Design review of an antibody Fv against a bacterial CENP-V/GFA domain-containing protein

The binder covered a surface of strands and loops on a bacterial CENP-V/GFA domain-containing protein, where hydrophobic side chains lay alongside a lysine on a helix and an aspartate in a loop. All structures and outcomes here came from computational prediction, and none was measured in an assay.

Target sequence: MNVKYSGQCLCGEISYSVDIEPMFTGNCHCKDCQRSSGSAFIPAMIFPEKNVAVSGEVKYFESQADSGHMHKRGFCPNCGSQLFARFSNMPGVLGIKAGTLDDSSNYVPKLDFHVGSAAPWDFMNPDLPKKKGSAQS

Starting design: VH: QVQLVQSGAEVKKPGSSVKVSCKASGYIFGVPFIHWVRQAPGQGLEWMGVILIVFGSADYNQRFKGRVTITADESTSTAYMELSSLRSEDTAVYYCAREDPDEVALAYWGQGTLVTVSS VL: DIVMTQTPLSLSVTPGQPASISCRSSRSLVQIDGDSLLHWYLQKPGQSPQLLIYKASNRFIGVPDRFSGSGSGTDFTLKISRVEAEDVGVYYCSQSRTLPVTFGQGTKLEIK

Here is the predicted structure of the unmutated complex.
Amino acid sequence: MNVKYSGQCLCGEISYSVDIEPMFTGNCHCKDCQRSSGSAFIPAMIFPEKNVAVSGEVKYFESQADSGHMHKRGFCPNCGSQLFARFSNMPGVLGIKAGTLDDSSNYVPKLDFHVGSAAPWDFMNPDLPKKKGSAQS
Amino acid sequence: QVQLVQSGAEVKKPGSSVKVSCKASGYIFGVPFIHWVRQAPGQGLEWMGVILIVFGSADYNQRFKGRVTITADESTSTAYMELSSLRSEDTAVYYCAREDPDEVALAYWGQGTLVTVSS
Amino acid sequence: DIVMTQTPLSLSVTPGQPASISCRSSRSLVQIDGDSLLHWYLQKPGQSPQLLIYKASNRFIGVPDRFSGSGSGTDFTLKISRVEAEDVGVYYCSQSRTLPVTFGQGTKLEIK
């Protein structure tokens, strides 16, 4: 078993390990990501769920995305750290918030998306491609 | 009823390219991965690659290194596989198949597209 | 790449008798959470492959209960308790643990 990435919540009660490179990486600047994180954006890594092992009890908050699909945000009920995302339009796919990585240098974003919703104080790397809406817009 | 309907058979010359389509019909909502698998006459199954449709992100079998391009158009529920620099050894039936999250397996297959490469 | 080795490569069976097909992988197929990502497919003559067994031992919907799968890690077996005429075709094991997805060479089952 070849662990490539690991991470945890603030209190350490939830941890994860991953044995594959992500299928997608990007920074999501949408309003839901701003509100749920209390931050300018969510640094997202997308993996097949079969390649991620999770330890600890994750609680999920479900909301409807602008697209009409359901979005579940996984967090630690003890410390509040947001770690995961699940999507009704991508069953079997798990999003991991890169701020929870044990080694933050493992996150290499490929683009910024939903930048049309970005806060005016959201400073972005100008060398990353920008998408006003979704990653494929 | 989930169906994957592929484009029709093709006859190609060596050195040319082929693009096979795979259109989902029926209920395919929420299917993230489409795979491509080929089968030469009288031979076994050979995996070519996979695409994560919502993000357009693909991974390829390195055996095909640079000759295979897999794309998708989410608005039409269609995946495409393009194979370039065709050789006679590329004569095969090309299948698309849907990976279902519960099974983590290729649960539904297209009907296959015969591609014949001859001079 | 994970190499999948099937035995036998050909099998001739009298109707009503059992059949057994073995599959061995060059590396463990256990995913991080414990399941073995080994699957069995049947390709009937002139047809696309169809899923029979997923994750070593689970029958896919609509598959008769005379089909069963067993094993974990690197050694797996598909059993047919009573072979019927409709079971003719080529059986493939496959792993989805690691890309590239790989298949065994296939086992051709014929009625004697």
């Amino acid at each position: 078993m070849n662990v490539k990435y690991s991470g945890q919540c603030l209190c350490g009660e939830i941890s994860y390990s991953v044995d594959i490179e992500p299928m997608f990486t990007g920074n999501c600047h949408c309003k839901d990501c701003q509100r749920s994180s209390g931050s300018a954006f969510i640094p997202a890594m997308i993996f097949p769920e079969k390649n991620v092992a999770v330890s600890g009890e994750v609680k999920y908050f479900e909301s409807q995305a602008d697209s009409g699909h359901m979005h579940k945000r996984g967090f630690c009920p003890n410390c509040g750290s947001q770690l995961f995302a699940r999507f009704s339009n991508m069953p079997g796919v798990l999003g991991i918030k890169a701020g929870t990585l044990d080694d933050s240098s493992n996150y290499v974003p490929k683009l910024d998306f939903h930048v049309g919703s970005a806060a005016p104080w959201d400073f972005m790397n100008p060398d990353l491609p920008k998408k006003k809406g979704s990653a494929q817009s | 009823q989930v169906q994957l309907v592929q484009s029709g058979a093709e006859v190609k010359k060596p050195g040319s390219s082929v693009k096979v389509s795979c259109k989902a019909s029926g209920y395919i909502f929420g299917v993230p991965f489409i795979h491509w698998v080929r089968q030469a006459p009288g031979q076994g199954l050979e995996w070519m690659g996979v695409i994560l449709i919502v993000f357009g992100s693909a991974d390829y079998n390195q055996r095909f290194k640079g000759r295979v391009t897999i794309t998708a158009d989410e608005s039409t529920s269609t995946a495409y596989m393009e194979l370039s620099s065709l050789r006679s050894e590329d004569t095969a039936v090309y299948y698309c198949a849907r990976e279902d999250p519960d099974e983590v397996a290729l649960a539904y297959w297209g009907q296959g597209t015969l591609v014949t490469v001859s001079s | 790449d994970i190499v999948m080795t099937q035995t036998p490569l050909s099998l001739s069976v009298t109707p009503g008798q059992p059949a057994s097909i073995s599959c061995r992988s060059s590396r463990s197929l256990v995913q991080i959470d414990g399941d073995s990502l080994l699957h069995w497919y049947l390709q009937k003559p002139g047809q696309s492959p169809q899923l029979l067994i997923y994750k070593a031992s689970n029958r896919f919907i609509g598959v008769p209960d005379r089909f069963s799968g067993s094993g974990s890690g690197t050694d797996f077996t598909l059993k047919i308790s009573r072979v019927e005429a409709e079971d003719v075709g080529v059986y493939y094991c496959s792993q989805s643990r690691t890309l590239p997805v790989t298949f065994g060479q296939g086992t051709k089952l014929e009625i004697k």

Numbering is sequential along each chain. Binder residues are marked VH or VL, and unmarked residues belong to the target. Each design was made from, and compared with, the best one so far, called the parent sequence.

1. VL p.Asp33Thr replaced a CDR-L1 aspartate that had no consistent contact with the target. The swap was predicted to make a looser binder than the parent sequence and was dropped. The complex could not be modelled reliably, so the cause remained unclear.

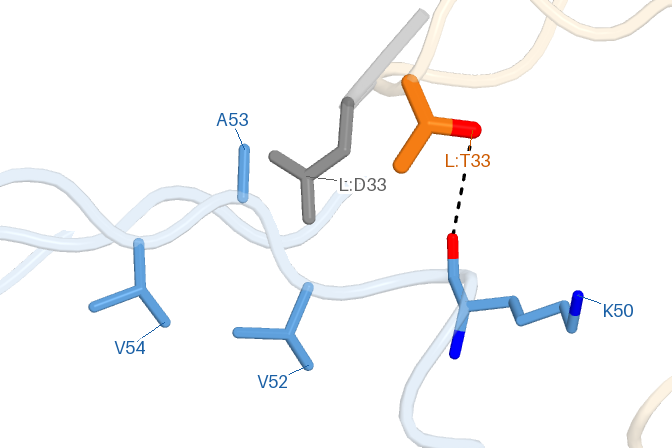
VL p.Asp33Thr near Lys50, Val52, Ala53 and Val54, with the old side chain gray, the new one orange and target residues blue. Only one of the repeated predictions is pictured each time, with dashes for its possible hydrogen bonds; the text counts only contacts that most of the models share.

2. VH p.Gly30Ser added a side chain where a CDR-H1 glycine had grazed Asn89 and Pro91. It raised predicted affinity and was carried forward. The serine lightly touched Ser88, Asn89 and Met90, while VL Leu37 lost its contact with Lys50. A side chain may have helped CDR-H1 settle against this target loop.

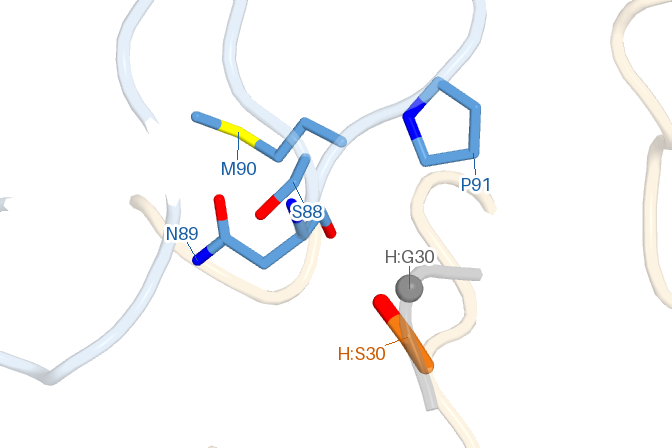
VH p.Gly30Ser beside Ser88, Asn89, Met90 and Pro91.

3. VH p.Gly56Asp changed a CDR-H2 glycine that brushed Gln136. This design fell far short of the parent sequence in predicted binding and was discarded. The aspartate rested against Gln136 and VH Pro101 reached Gly92, but VH Ser57 lost its packing against Met23. The binder loop may have needed glycine's backbone freedom, or tolerated a charge poorly.

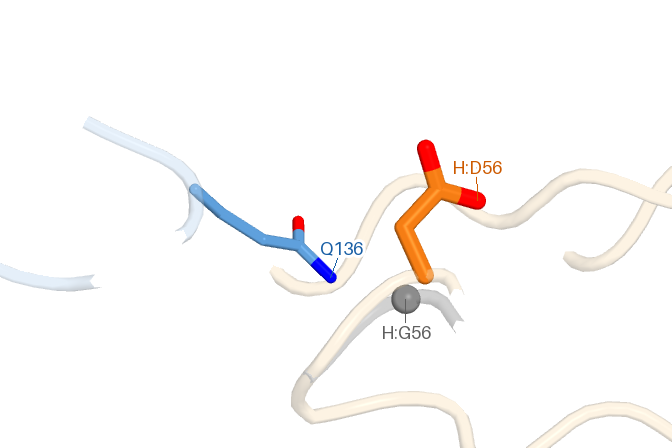
VH p.Gly56Asp beside Gln136.

4. VH p.Ser30Tyr + VL p.Arg97Tyr replaced the serine skimming Ser88, Asn89 and Met90 and a CDR-L3 arginine salt-bridged to Asp19. The pair made a much looser binder in the prediction and was dropped. No dependable binding arrangement emerged. Crowding by tyrosine or loss of the charge pair could have been responsible, but the swaps were not separated.

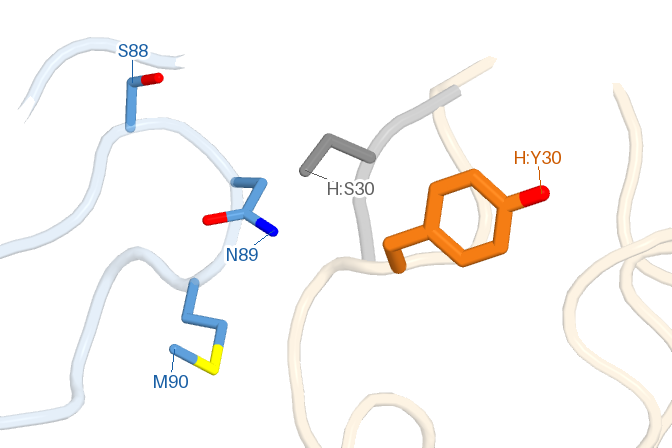
VH p.Ser30Tyr beside Ser88, Asn89 and Met90.

5. VL p.Pro100Gln altered a CDR-L3 proline with no lasting target contact. Computed affinity rose, and the swap joined the parent sequence. The glutamine also stayed off the target, but neighbouring VL Leu99 now lay against Met23. The benefit was probably indirect, with removal of the proline ring letting the loop adjust.

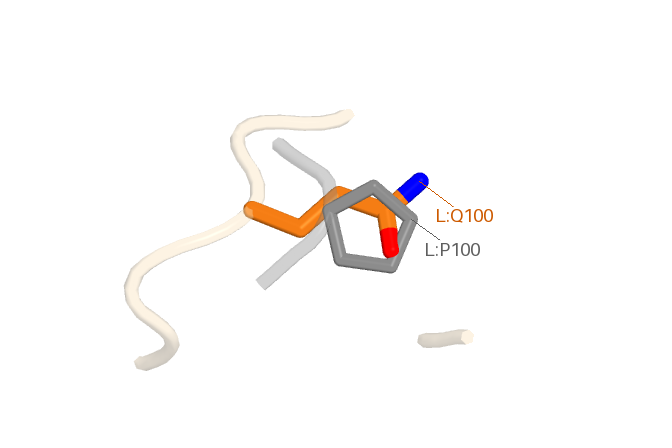
VL p.Pro100Gln, with no target residue close enough to draw.

6. VH p.Phe33Trp enlarged a CDR-H1 ring seated against Met23, Pro48 and Val93. The design underperformed the parent sequence in modelled binding, so phenylalanine stayed. Tryptophan kept Pro48 and Val93 but traded Met23 for Gly92, and VH Ser30 gained packing against Pro91. The larger ring probably fitted this hydrophobic patch less well.

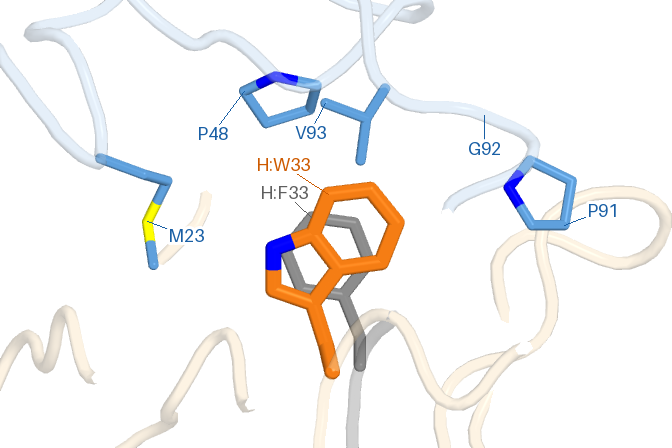
VH p.Phe33Trp among Met23, Pro48, Gly92 and Val93.

7. VH p.Leu52Ala shortened a CDR-H2 leucine that leaned on Met23. It was predicted to give a far looser binder and was not kept. Alanine still reached Met23, and VH Ser30 gained a hydrogen bond to the Asn89 backbone, but VH Phe55 lost Ala135. Leucine's bulk likely filled space at the interface and supported nearby side chains.

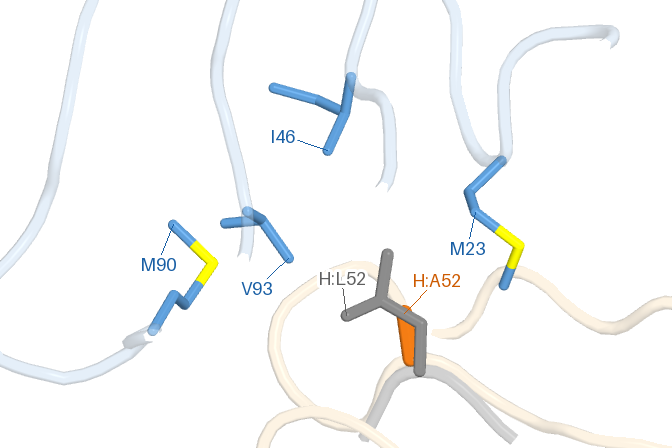
VH p.Leu52Ala among Met23, Ile46, Met90 and Val93.

8. VL p.Gln31Pro replaced a CDR-L1 glutamine lying against Lys50. It left predicted affinity about unchanged, and the parent sequence stood. Proline only grazed Met1, Asp19 and Lys50, while VL Ile32 picked up Ser17, Val18 and Asp19. Those gains may have offset the reduced contact with Lys50.

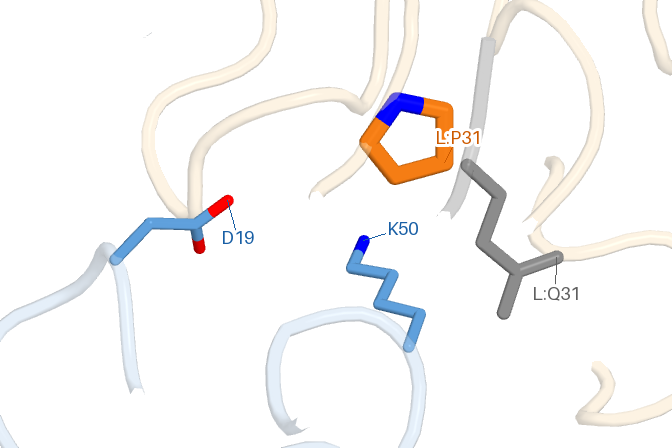
VL p.Gln31Pro beside Asp19 and Lys50.

9. VH p.Ser30Thr added a methyl group to the serine, then in light contact with Ser88, Asn89 and Pro91. The design roughly matched the parent sequence in computed binding, and serine was retained. Threonine sat more closely against Asn89, apparently to little benefit.

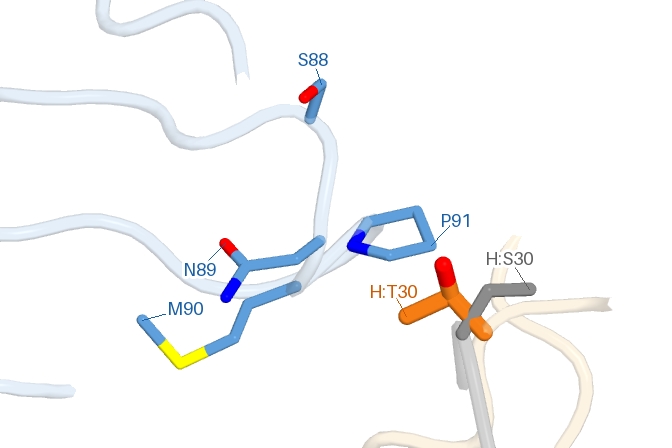
VH p.Ser30Thr beside Ser88, Asn89, Met90 and Pro91.

10. VH p.Pro101Phe exchanged a CDR-H3 proline that rested on Pro91. The prediction was for a looser binder, and the swap was set aside. Phenylalanine touched both Pro91 and Gly92, so lost contact did not explain the result. Proline's compact, rigid ring may have held the binder loop in a more suitable shape.

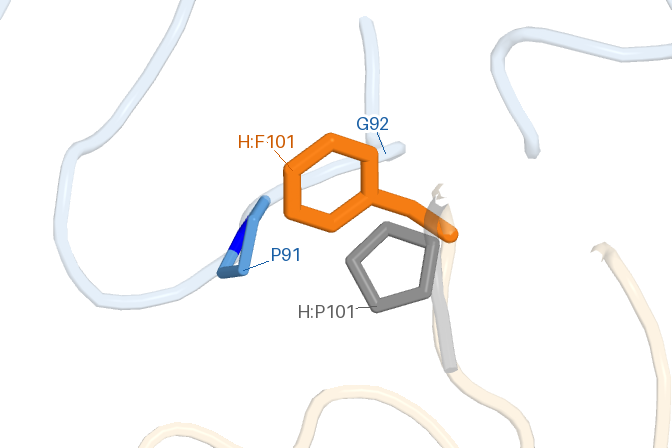
VH p.Pro101Phe beside Pro91 and Gly92.

11. VH p.Pro32Thr exchanged a CDR-H1 proline that rested on Met90 and Pro91. This raised modelled affinity and was carried forward. Threonine stayed against Met90 and hydrogen-bonded to the Pro91 backbone, while VH Ser30 gained a hydrogen bond to the Ser88 backbone and packing against Pro91. Unlike proline, threonine can donate hydrogen bonds, which likely suited the exposed backbone of this target loop.

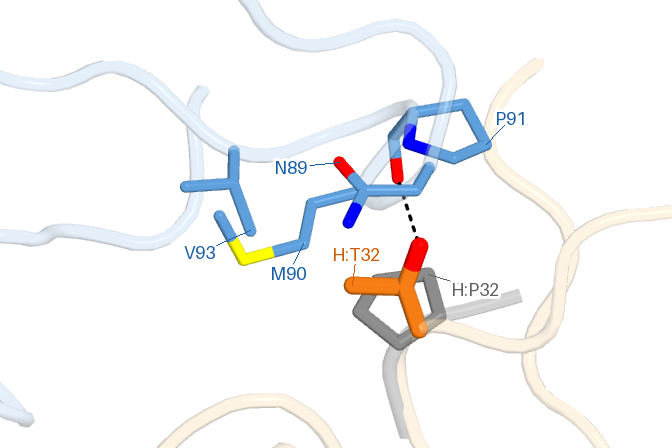
VH p.Pro32Thr beside Asn89, Met90, Pro91 and Val93.

12. VH p.Thr32Arg + VH p.Phe55Ile replaced the threonine engaging Met90 and Pro91 and a CDR-H2 phenylalanine contacting Phe24, Ile46, Met90 and Ala135. The design trailed the parent sequence by a wide margin in predicted binding and was discarded. Its placement on the target was uncertain. A long, charged arginine may have fitted poorly, although this design alone could not assign the cause.

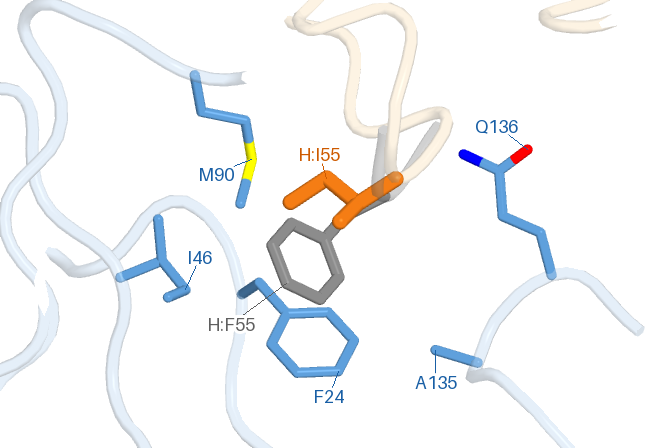
VH p.Phe55Ile among Phe24, Ile46, Met90, Ala135 and Gln136.

13. VH p.Ser30Ile replaced the serine that now hydrogen-bonded to the Ser88 backbone and lay against Asn89 and Pro91. The binder was predicted to be neither tighter nor looser, and serine stayed. Isoleucine kept both packing contacts without the hydrogen bond, suggesting that the bond was dispensable or that extra nonpolar surface compensated.

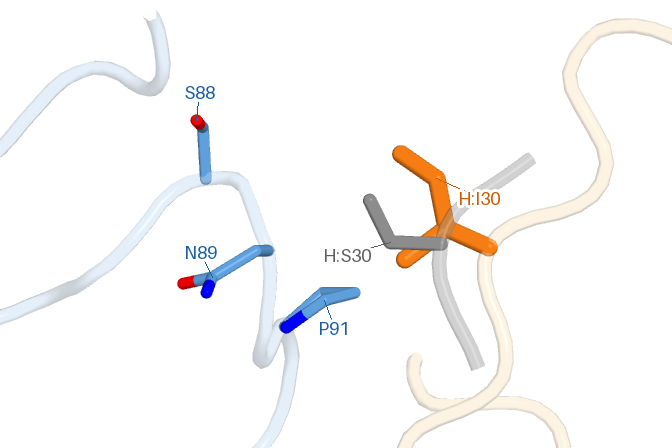
VH p.Ser30Ile beside Ser88, Asn89 and Pro91.

14. VH p.Phe55Ile, on its own, removed the ring contacting Phe24, Ile46, Met90 and Ala135. Computed affinity held about level, and the parent sequence was retained. Isoleucine kept Phe24 and Met90, and its backbone hydrogen-bonded to Gln136. VH Leu52 gained Met90 and VH Val54 gained Asn89, while VH Ser57 lost its packing against Met23. This repacking apparently absorbed the change, which implicated arginine, alone or in combination, in design 12.

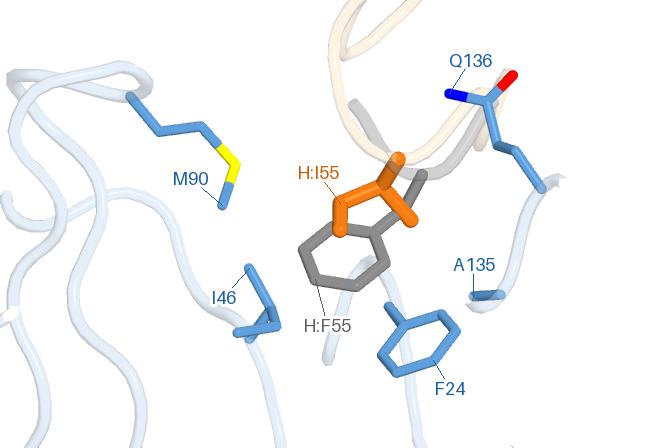
VH p.Phe55Ile among Phe24, Ile46, Met90, Ala135 and Gln136.

15. VH p.Glu103Leu + VL p.Ile32Val changed a CDR-H3 glutamate without stable target contact and a CDR-L1 isoleucine touching Met1, Val52 and Ala53. The design outperformed the parent sequence in predicted binding, and both swaps were kept. Leucine likewise found no regular partner, valine touched only Ala53, and the salt bridge from VH Glu99 to Lys50 disappeared. These contacts did not explain the gain, and neither swap could be credited alone.

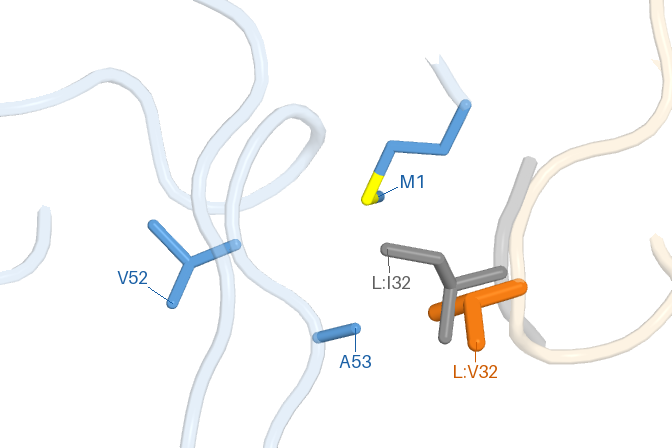
VL p.Ile32Val beside Met1, Val52 and Ala53.

16. VH p.Ser30Gly + VH p.Thr32Pro restored two starting residues, removing side chains that touched Asn89 and Met90 and hydrogen-bonded to the Ser88 and Pro91 backbones. The pair gave a looser binder in the model and was dropped. Glycine made no sustained contact, and proline rested on Met90 and Pro91. Both hydrogen bonds were gone, and the poorer fit to this loop probably outweighed the return of the salt bridge from VH Glu99 to Lys50.

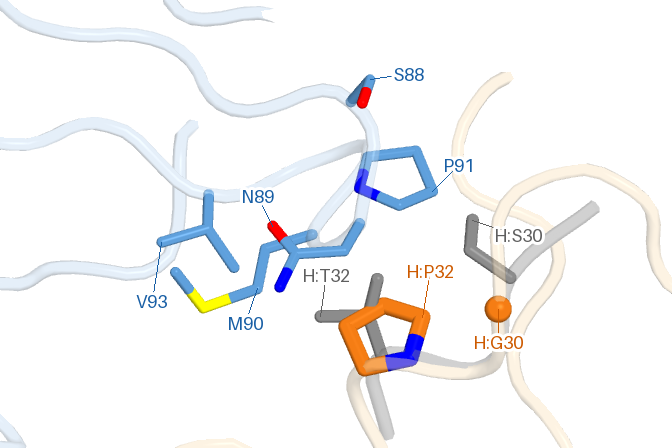
VH p.Ser30Gly + VH p.Thr32Pro beside Ser88, Asn89, Met90, Pro91 and Val93.

17. VH p.Ser57Lys + VH p.Val104Thr replaced a CDR-H2 serine that lay against Met23 and hydrogen-bonded to its backbone, and a CDR-H3 valine touching Lys50. Together they lowered predicted affinity, and neither was kept. Lysine only brushed Met23, while threonine still met Lys50. VH Glu99 regained its salt bridge, but the VH Ile53 backbone lost its hydrogen bond to Gln136. Disturbance of CDR-H2 was a plausible cause, though the swaps were not tested separately.

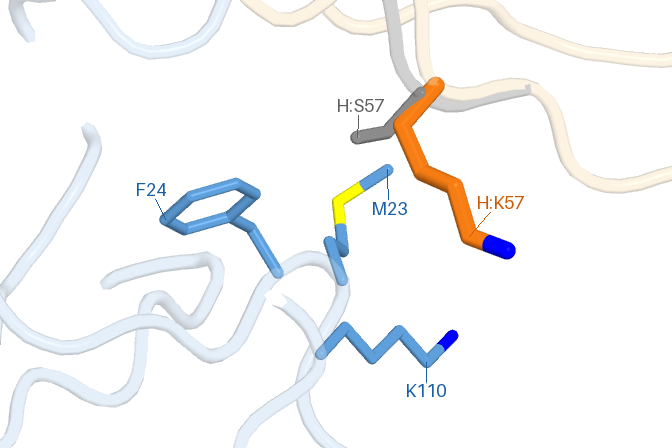
VH p.Ser57Lys near Met23, Phe24 and Lys110.

Design 15 was the best overall, with a confidently modelled interface and far better predicted binding than the start. It carried VH p.Gly30Ser + VH p.Pro32Thr + VH p.Glu103Leu + VL p.Ile32Val + VL p.Pro100Gln.

Final design: VH: QVQLVQSGAEVKKPGSSVKVSCKASGYIFSVTFIHWVRQAPGQGLEWMGVILIVFGSADYNQRFKGRVTITADESTSTAYMELSSLRSEDTAVYYCAREDPDLVALAYWGQGTLVTVSS VL: DIVMTQTPLSLSVTPGQPASISCRSSRSLVQVDGDSLLHWYLQKPGQSPQLLIYKASNRFIGVPDRFSGSGSGTDFTLKISRVEAEDVGVYYCSQSRTLQVTFGQGTKLEIK

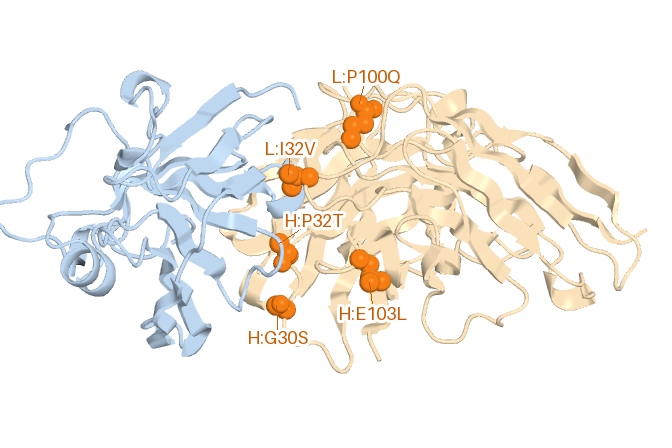
The whole final complex, with the target pale blue, the binder pale orange and side chains that differ from the start as orange spheres.

The predictions favored well-fitted hydrophobic side chains over the target's Met23, Phe24, Ile46, Pro48, Met90 and Val93: phenylalanine at VH 33, leucine at VH 52, and phenylalanine or isoleucine at VH 55. Along the loop from Ser88 to Pro91, they favored a hydrogen-bonding threonine at VH 32, proline at VH 101, and serine, threonine or isoleucine at VH 30. They also preferred glutamine at VL 100, and VH Leu103 together with VL Val32.

The best model retained VH Ser57 against Met23, VH Val104 against Lys50 and VL Arg97 paired with Asp19, although these were changed only in double swaps. A salt bridge to Lys50 appeared optional. The predictions argued most strongly against alanine at VH 52, aspartate in place of VH Gly56 and probably arginine at VH 32, and also against threonine in place of VL Asp33 and bulkier rings at VH 33 or VH 101.